Side-chain requirements for an antibody Fv against an ANTAR domain-containing protein

The site on this ANTAR domain-containing protein from Pseudomonadota posed a mixed chemical problem. Its helices presented nonpolar methionines alongside charged arginines and glutamates, while a glycine- and proline-containing loop exposed polar backbone groups, which are costly to bury without hydrogen-bond partners.

Target sequence: MEDAAMNLQRTIEIARTAARMGGPGPLSTGEALTAALVLNRHDWLAEMGYTIAQALDRIDSDTAQHLRDAERVLRLEVP

Starting Fv: VH: QVQLVQSGAEVKKPGASVKVSCKAFGYTFTSNALHWVRQAPGQGLEWVGWISPKTGISNYAQKFQGRVTMTRDTSISTAYMELSRLRSDDTAVYYCARLLNLNPRFDIWGQGTMVTVSS VL: DIQMTQSPSSVSASVGDRVTIACRASESIFDDLNWYQQRPGKAPQLLIYAADKLASGVPSRFSGSGSGTDFTLTINSLQPEDFATYYCQQKYSSPFTFGGGTKLEIK

This is the structural model for those sequences.
């Protein structure tokens, strides 16, 4: 079982990877939505056909609880 | 038109390597990931991995870890898949495909490259 | 790895028939399920994405349904051009595995 620190770390890395690629690209649907939410990319959500509420409903609850912390970490890294 | 054009058929001996190319036409090569999928004769589809042409970041099915390398040359809009230490059960048609997350209604597949591994 | 099990492995049907093909995931994949059609000698083509959404240019006689672990592809009023092999694929978790395929033969 992954612990909470590993789940946060995974959420950060998913978003970091999407930021490096300039899009969610080949990521799975859950990863792509996670990246869009963490990076505040409403344009990615719209292109995938999701509202914010739909995206939150679609991702794992463990991932959802880490969105805010992951955003804070990446705000310090991504210009 | 938008298309993916793959290199020609290959015949290899066990233990050798093969490098299949996939050239993109009609769209911005770096804007979309490419997947590689193979199909043994008379068998189903098997996902091999993907590559981001923009960054070179790749992800492989664990079955192929250590034997597959995906690369690209953005100057000629071409992706490559190299498979090493070939075995007879690597005999398959290898497809490259542009599969989208950001507009999932569309896909584009290459025509396939037959790789035959025999003594 | 998430295993995808398709049934039946083959089906024979007549033009005009309704055909249903099943796909089962070894664990929940939500709606992250694609269907592909592969005509003989051709590359696969996307038919359905996100379990129930038609890809561009796909006739409305094709429909998909399901969520979680159990999914179906339905072809209403089978046409001669529908002779092909059909594959499901999960996009929930890498590796993005395919089902074993269902070969549809026209009587």
């Amino acid at each position: 079982m992954e612990d909470a620190a590993m789940n946060l770390q995974r959420t950060i890395e998913i978003a970091r990877t999407a930021a490096r690629m300039g899009g969610p690209g080949p990521l799975s649907t859950g990863e792509a939505l996670t990246a869009a939410l963490v990076l505040n990319r409403h344009d990615w959500l719209a292109e995938m056909g999701y509202t914010i509420a739909q995206a939150l409903d679609r991702i794992d609850s463990d991932t959802a609880q880490h969105l805010r912390d992951a955003e804070r970490v990446l705000r310090l890294e991504v210009p | 038109q938008v298309q993916l054009v793959q290199s020609g058929a290959e015949v290899k001996k066990p233990g050798a390597s093969v490098k299949v190319s996939c050239k993109a036409f009609g769209y911005t090569f770096t804007s979309n990931a490419l997947h590689w999928v193979r199909q043994a004769p008379g068998q189903g589809l098997e996902w091999v991995g993907w590559i981001s042409p923009k960054t070179g970041i790749s992800n492989y099915a664990q079955k192929f870890q250590g034997r597959v390398t995906m690369t690209r040359d953005t100057s000629i809009s071409t992706a490559y898949m190299e498979l090493s230490r070939l075995r007879s059960d690597d005999t398959a048609v290898y497809y490259c495909a542009r599969l989208l997350n950001l507009n999932p209604r569309f896909d584009i597949w290459g025509q396939g490259t037959m790789v035959t591994v025999s003594s | 790895d998430i295993q995808m099990t398709q049934s039946p492995s083959s089906v024979s049907a007549s033009v005009g028939d309704r055909v249903t093909i099943a796909c089962r995931a070894s664990e929940s994949i939500f709606d992250d399920l694609n269907w592909y059609q592969q005509r003989p000698g051709k590359a696969p083509q996307l038919l359905i994405y996100a379990a129930d959404k038609l890809a561009s240019g796909v006739p409305s006689r094709f429909s998909g349904s399901g969520s979680g672990t159990d999914f179906t592809l339905t072809i209403n009023s089978l046409q001669p051009e529908d002779f092909a092999t059909y594959y499901c694929q999960q996009k929930y978790s890498s590796p993005f595995t395919f089902g074993g395929g269902t070969k549809l033969e026209i009587k």

All structures and outcomes were computed rather than measured, with each effect estimated by comparing predicted interfaces. Numbering runs sequentially along each chain. Antibody residues are labelled heavy or light, and unlabelled residues belong to the target. Each mutant was made from and compared with the current lead, initially the starting Fv.

1. Heavy S52->R replaced a small CDR-H2 residue that rested against M21. The substitution was predicted to diminish binding greatly. No reliable bound arrangement emerged, but a positive charge may have been unwelcome near R20 and heavy K54.

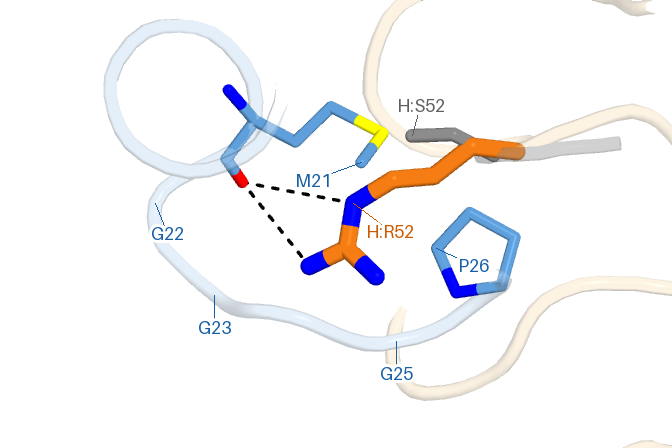
Heavy S52->R near M21 and P26, with the old side chain in gray, the new one in orange and target residues in blue. Throughout, dashed lines are the polar contacts of just the one model drawn; the discussion ignores those that don't recur across predictions.

2. Heavy N101->F and heavy P104->Y placed aromatic rings in CDR-H3, where the asparagine had hydrogen-bonded to the backbone of G25 and L27 and the proline had made no lasting contact. Predicted binding fell sharply, and the complex could not be modelled with confidence. Lost hydrogen bonds or crowding by either ring could have been responsible.

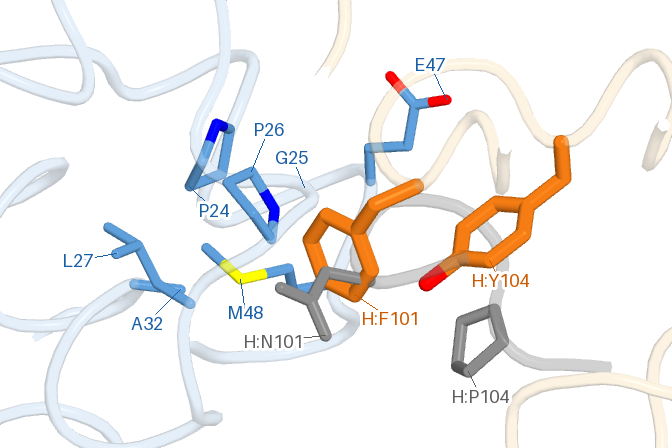
Heavy N101->F and heavy P104->Y beside G25, P26 and L27.

3. Heavy P104->I was combined with light D32->E and light K91->S. The proline had no stable partner and the lysine grazed S28 and T29, whereas the aspartate lay against T29, hydrogen-bonded to it and formed a salt bridge with R58. Together they were predicted to diminish binding severely, leaving the pose uncertain. The longer glutamate may have misplaced the charge, although its effect was not isolated.

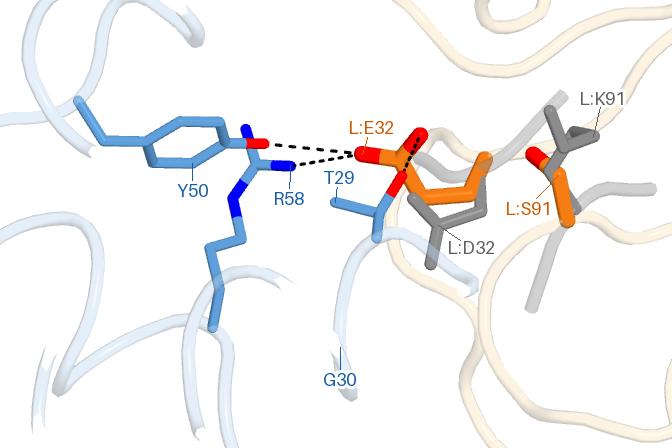
Light D32->E and light K91->S with T29, G30, Y50 and R58.

4. Light Y92->S shortened a CDR-L3 residue whose backbone hydrogen-bonded to S28. This was predicted to boost binding, and the mutant became the current lead. The serine hydrogen-bonded to R58, suggesting that a hydroxyl close to the backbone met the arginine more readily than one at the tip of a ring.

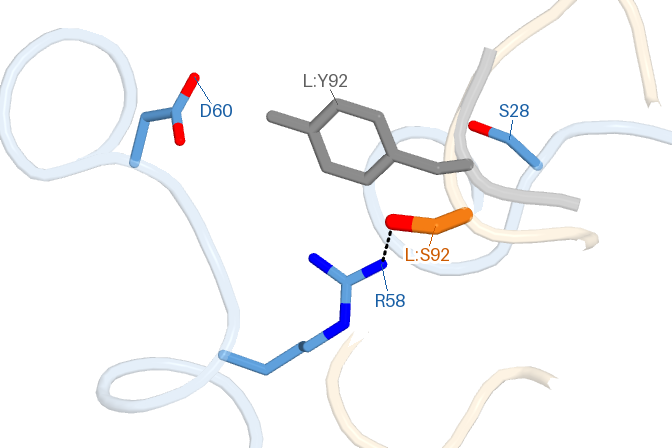
Light Y92->S with S28 and R58.

5. Heavy S52->D and heavy P104->N altered the serine against M21 and the unengaged proline. A boost in binding was predicted, and both were carried forward. The aspartate still touched M21 and the asparagine found no regular partner, so their own contacts did not explain the gain. It may have been indirect: light K91 acquired a hydrogen bond to T29 and light S92 a backbone-to-backbone bond with G30, while heavy L102 left P24.

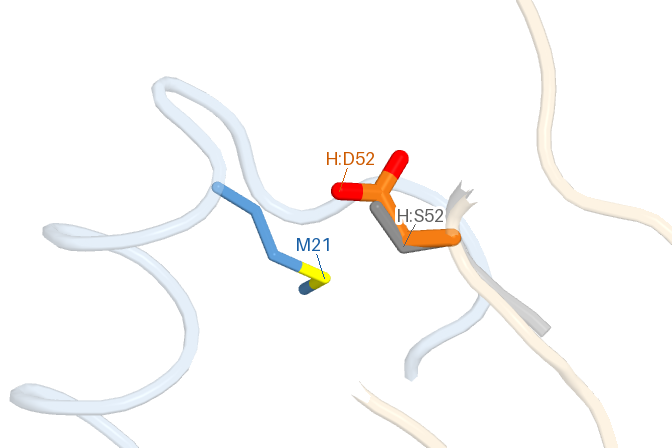
Heavy S52->D beside M21.

6. Heavy W50->N removed a CDR-H2 indole that lay across M21 and P26. Modelled binding was greatly diminished, with no dependable placement of the Fv. A small polar amide probably could not cover the nonpolar surface formed by methionine and proline.

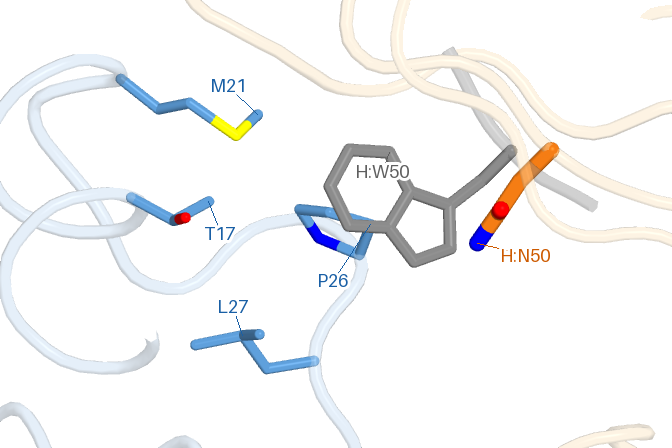
Heavy W50->N with M21 and P26.

7. Heavy D52->G, heavy I57->V and light S94->D came together. The aspartate had contacted M21, the isoleucine R20 and M21, and the serine, faintly, S28 and E31. The combination was predicted to diminish binding substantially. Valine only brushed T17, and the other new residues made no sustained contact. Heavy H35 reached P26 and light K91 shifted its hydrogen bonding from T29 to the G25 and L27 backbone, while light S92 lost G30. Reduced packing around R20 and M21 was a plausible cause.

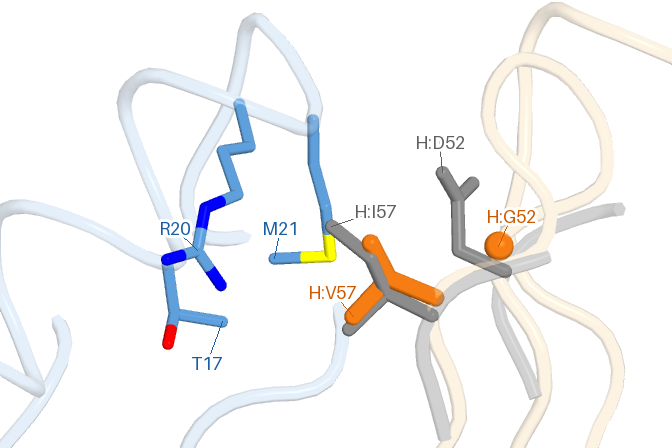
Heavy I57->V and heavy D52->G near T17, R20 and M21.

8. Light S92->K replaced the serine that hydrogen-bonded with G30 and R58. The prediction was a large loss of binding. Lysine bonded only through its backbone to S28, as tyrosine had, and light K91 lost a hydrogen bond to T29, although heavy L102 regained P24. A long cationic side chain appeared poorly suited to a position beside R58.

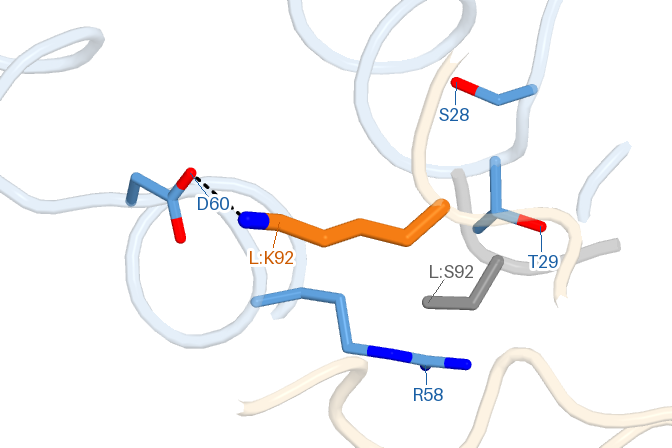
Light S92->K with S28, T29 and R58.

9. Heavy L99->Q and light D52->S changed residues without persistent contacts, while light K91->Y replaced a lysine bonded to T29 through both backbone and side chain. The set was predicted to boost binding and became the current lead. Glutamine hydrogen-bonded to the G25 backbone, and heavy N104 now bonded to the backbone of P26 and L27. Tyrosine kept only the backbone bond with T29, and serine remained unengaged. Pairing of amides with the target loop was the likeliest benefit, though no substitution could be credited alone.

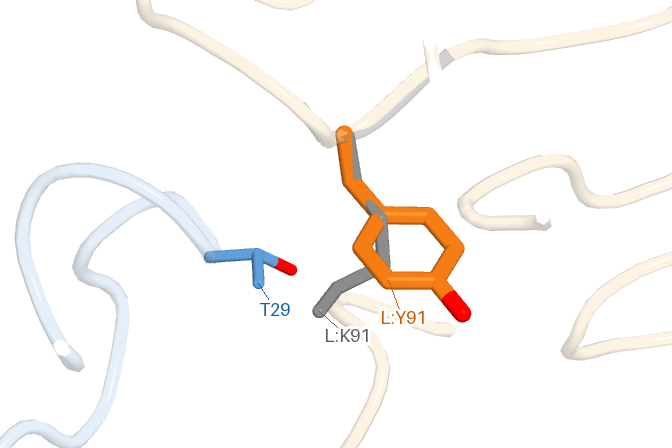
Light K91->Y beside T29.

10. Heavy K54->S, heavy N104->Y and light S94->A replaced, respectively, a hydrogen-bond partner of the M21 backbone, the amide bonded to P26 and L27, and a serine skimming S28 and E31. Computed binding diminished steeply, and no pose was trustworthy. Tyrosine may have crowded the loop, as suspected in mutant 2, but both mutants carried other substitutions.

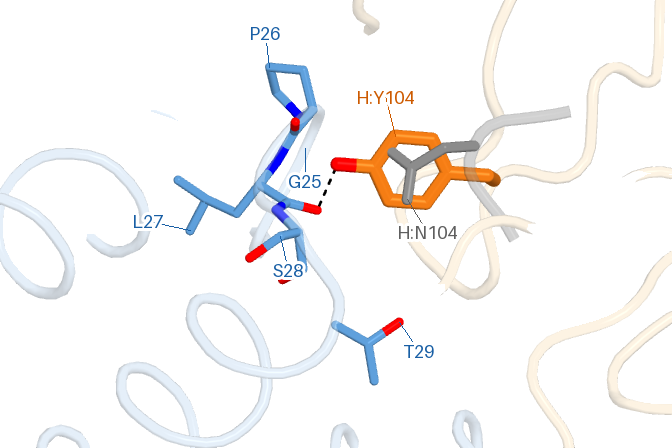
Heavy N104->Y beside the target segment from G25 to T29.

11. Heavy N104->D and light Y91->R put charges in place of the loop-bonded amide and the tyrosine whose backbone paired with T29. Binding was predicted to diminish. Arginine preserved backbone bonding to T29, and heavy I57 and heavy L102 picked up M21 and P24, respectively, but aspartate disengaged from the loop. Its carboxylate presumably could not replace an amide as a donor to backbone carbonyls.

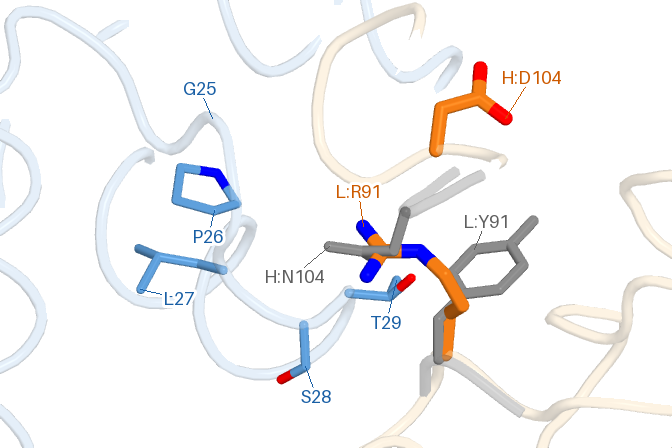
Light Y91->R and heavy N104->D with target residues G25 to T29.

12. Heavy N104->H exchanged the same amide, and light F30->Y modified a CDR-L1 ring lying against R58. Predicted binding was essentially unchanged, so the current lead stood. Histidine kept the bonds to the P26 and L27 backbone and also leaned on P26, while tyrosine stayed against R58. Imidazole can donate hydrogen bonds, which probably let it stand in for asparagine.

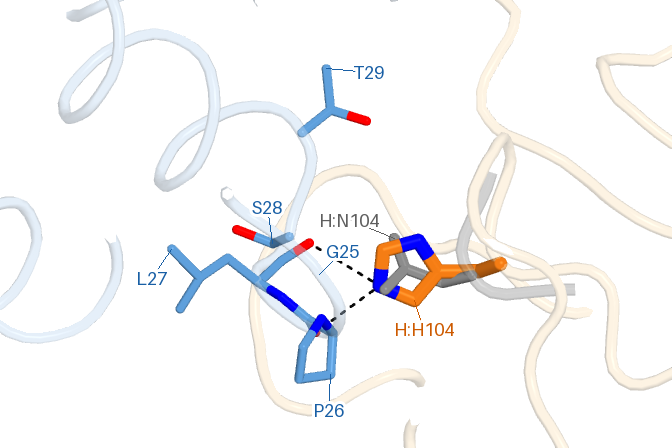
Heavy N104->H near P26 and L27.

13. Light F30->E put an acid in place of the ring against R58. The modelled effect on binding was negligible, and the substitution was not retained. Glutamate lay along R58 and added a salt bridge, whose benefit may have been offset by the cost of stripping water from the charges.

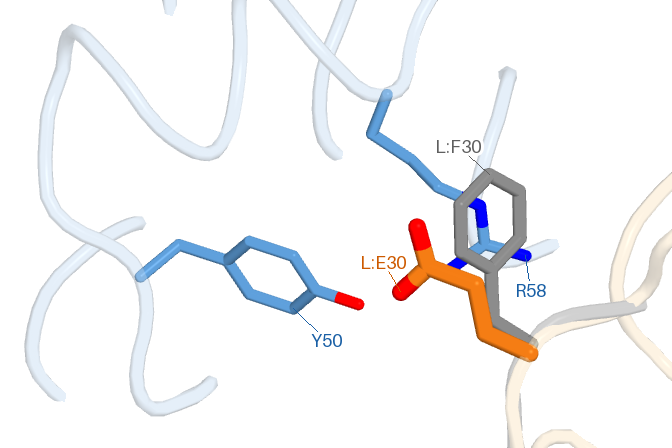
Light F30->E with Y50 and R58.

14. Light F30->Y, now alone, added a hydroxyl to the ring contacting R58. It was predicted neither to boost nor to diminish binding appreciably, and was set aside. The R58 contact persisted with no new bond. By comparison, the histidine in mutant 12 was probably close to neutral too.

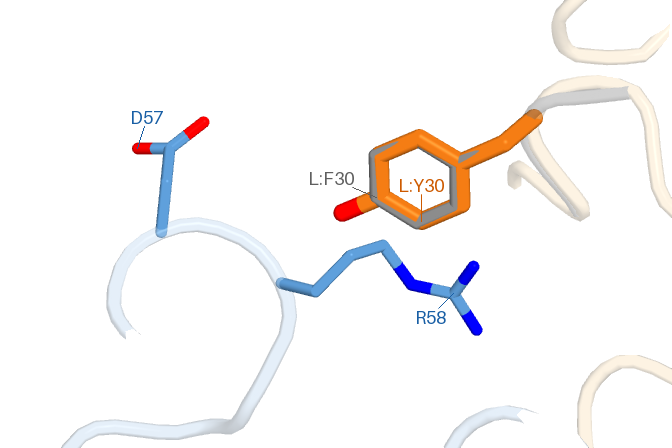
Light F30->Y beside D57 and R58.

15. Heavy T55->S, heavy I57->L and light Y91->L replaced a threonine at the edge of R20 and M21, an isoleucine against R20 and the tyrosine paired with T29. They were predicted to diminish binding greatly. Serine contacted M21, the leucines preserved their predecessors' contacts, heavy Q99 reached P26 and the light S92 backbone bonded to S28. Heavy N104 lost its bond to P26, but the contacts otherwise offered little explanation for so large a decline.

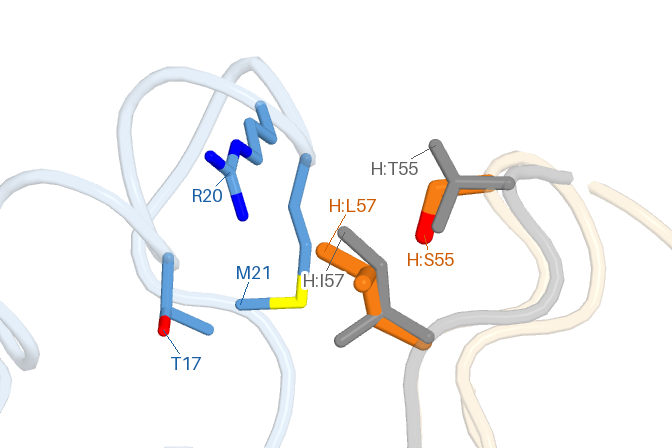
Heavy I57->L and heavy T55->S near T17, R20 and M21.

16. Heavy N104->T and light D32->S shortened the amide bonded to P26 and L27 and the acid engaging T29 and R58. Diminished binding was predicted. Threonine scarcely reached the loop, and serine hydrogen-bonded to T29 and R58 without a salt bridge. Either the lost reach or the lost charge could have accounted for the result.

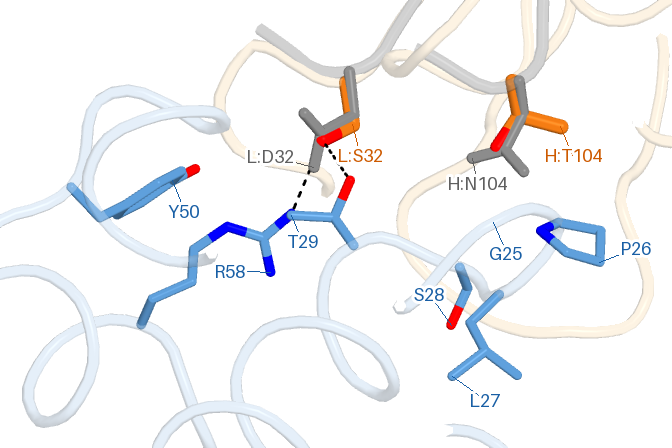
Light D32->S and heavy N104->T with P26, L27, T29 and R58.

17. Heavy D52->Y, light F30->Y and light F96->L changed residues resting on M21, R58 and S28, respectively. Expected binding stayed about level, and the current lead was kept. The tyrosines maintained the M21 and R58 contacts, while leucine only grazed S28. The tolerance of tyrosine at heavy 52 suggested that bulk alone did not explain the arginine result in mutant 1.

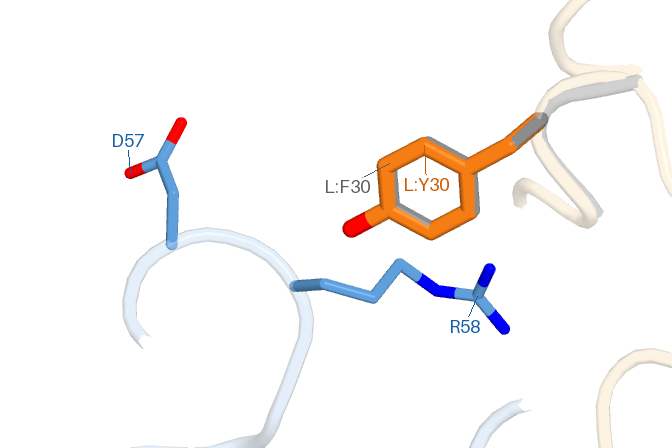
Light F30->Y with D57 and R58.

The best design overall was mutant 9, which was predicted to bind far better than the starting Fv. It carried heavy S52->D, heavy L99->Q, heavy P104->N, light D52->S, light K91->Y and light Y92->S.

Final Fv: VH: QVQLVQSGAEVKKPGASVKVSCKAFGYTFTSNALHWVRQAPGQGLEWVGWIDPKTGISNYAQKFQGRVTMTRDTSISTAYMELSRLRSDDTAVYYCARQLNLNNRFDIWGQGTMVTVSS VL: DIQMTQSPSSVSASVGDRVTIACRASESIFDDLNWYQQRPGKAPQLLIYAASKLASGVPSRFSGSGSGTDFTLTINSLQPEDFATYYCQQYSSSPFTFGGGTKLEIK

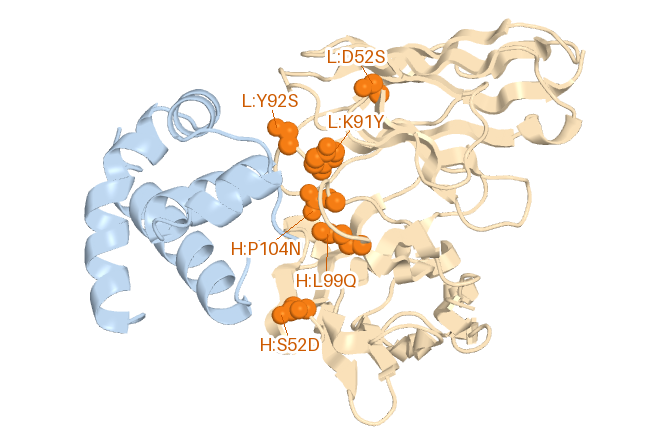
The whole final complex, with the target in pale blue, the binder in pale orange and side chains that differ from the start as orange spheres.

The predictions favored a binder that matched each part of the site with different chemistry. Over R20, M21 and P26, they favored nonpolar cover from heavy W50, supported by heavy A33 and heavy I57. Along the G25 to L27 backbone, they favored hydrogen-bond donors of sufficient reach: glutamine at heavy 99 and asparagine or histidine at heavy 104. Around T29, G30 and R58, the preferred design used a short acid at light 32 and a small hydroxyl side chain at light 92. Light 30 was permissive, accepting phenylalanine, tyrosine or glutamate.

The clearest things to avoid, each tested alone, were asparagine in place of heavy W50, arginine at heavy 52, and lysine or tyrosine at light 92. Combined substitutions argued more tentatively against replacing heavy N101, heavy I57 or light D32, and against tyrosine, isoleucine, aspartate or threonine at heavy 104.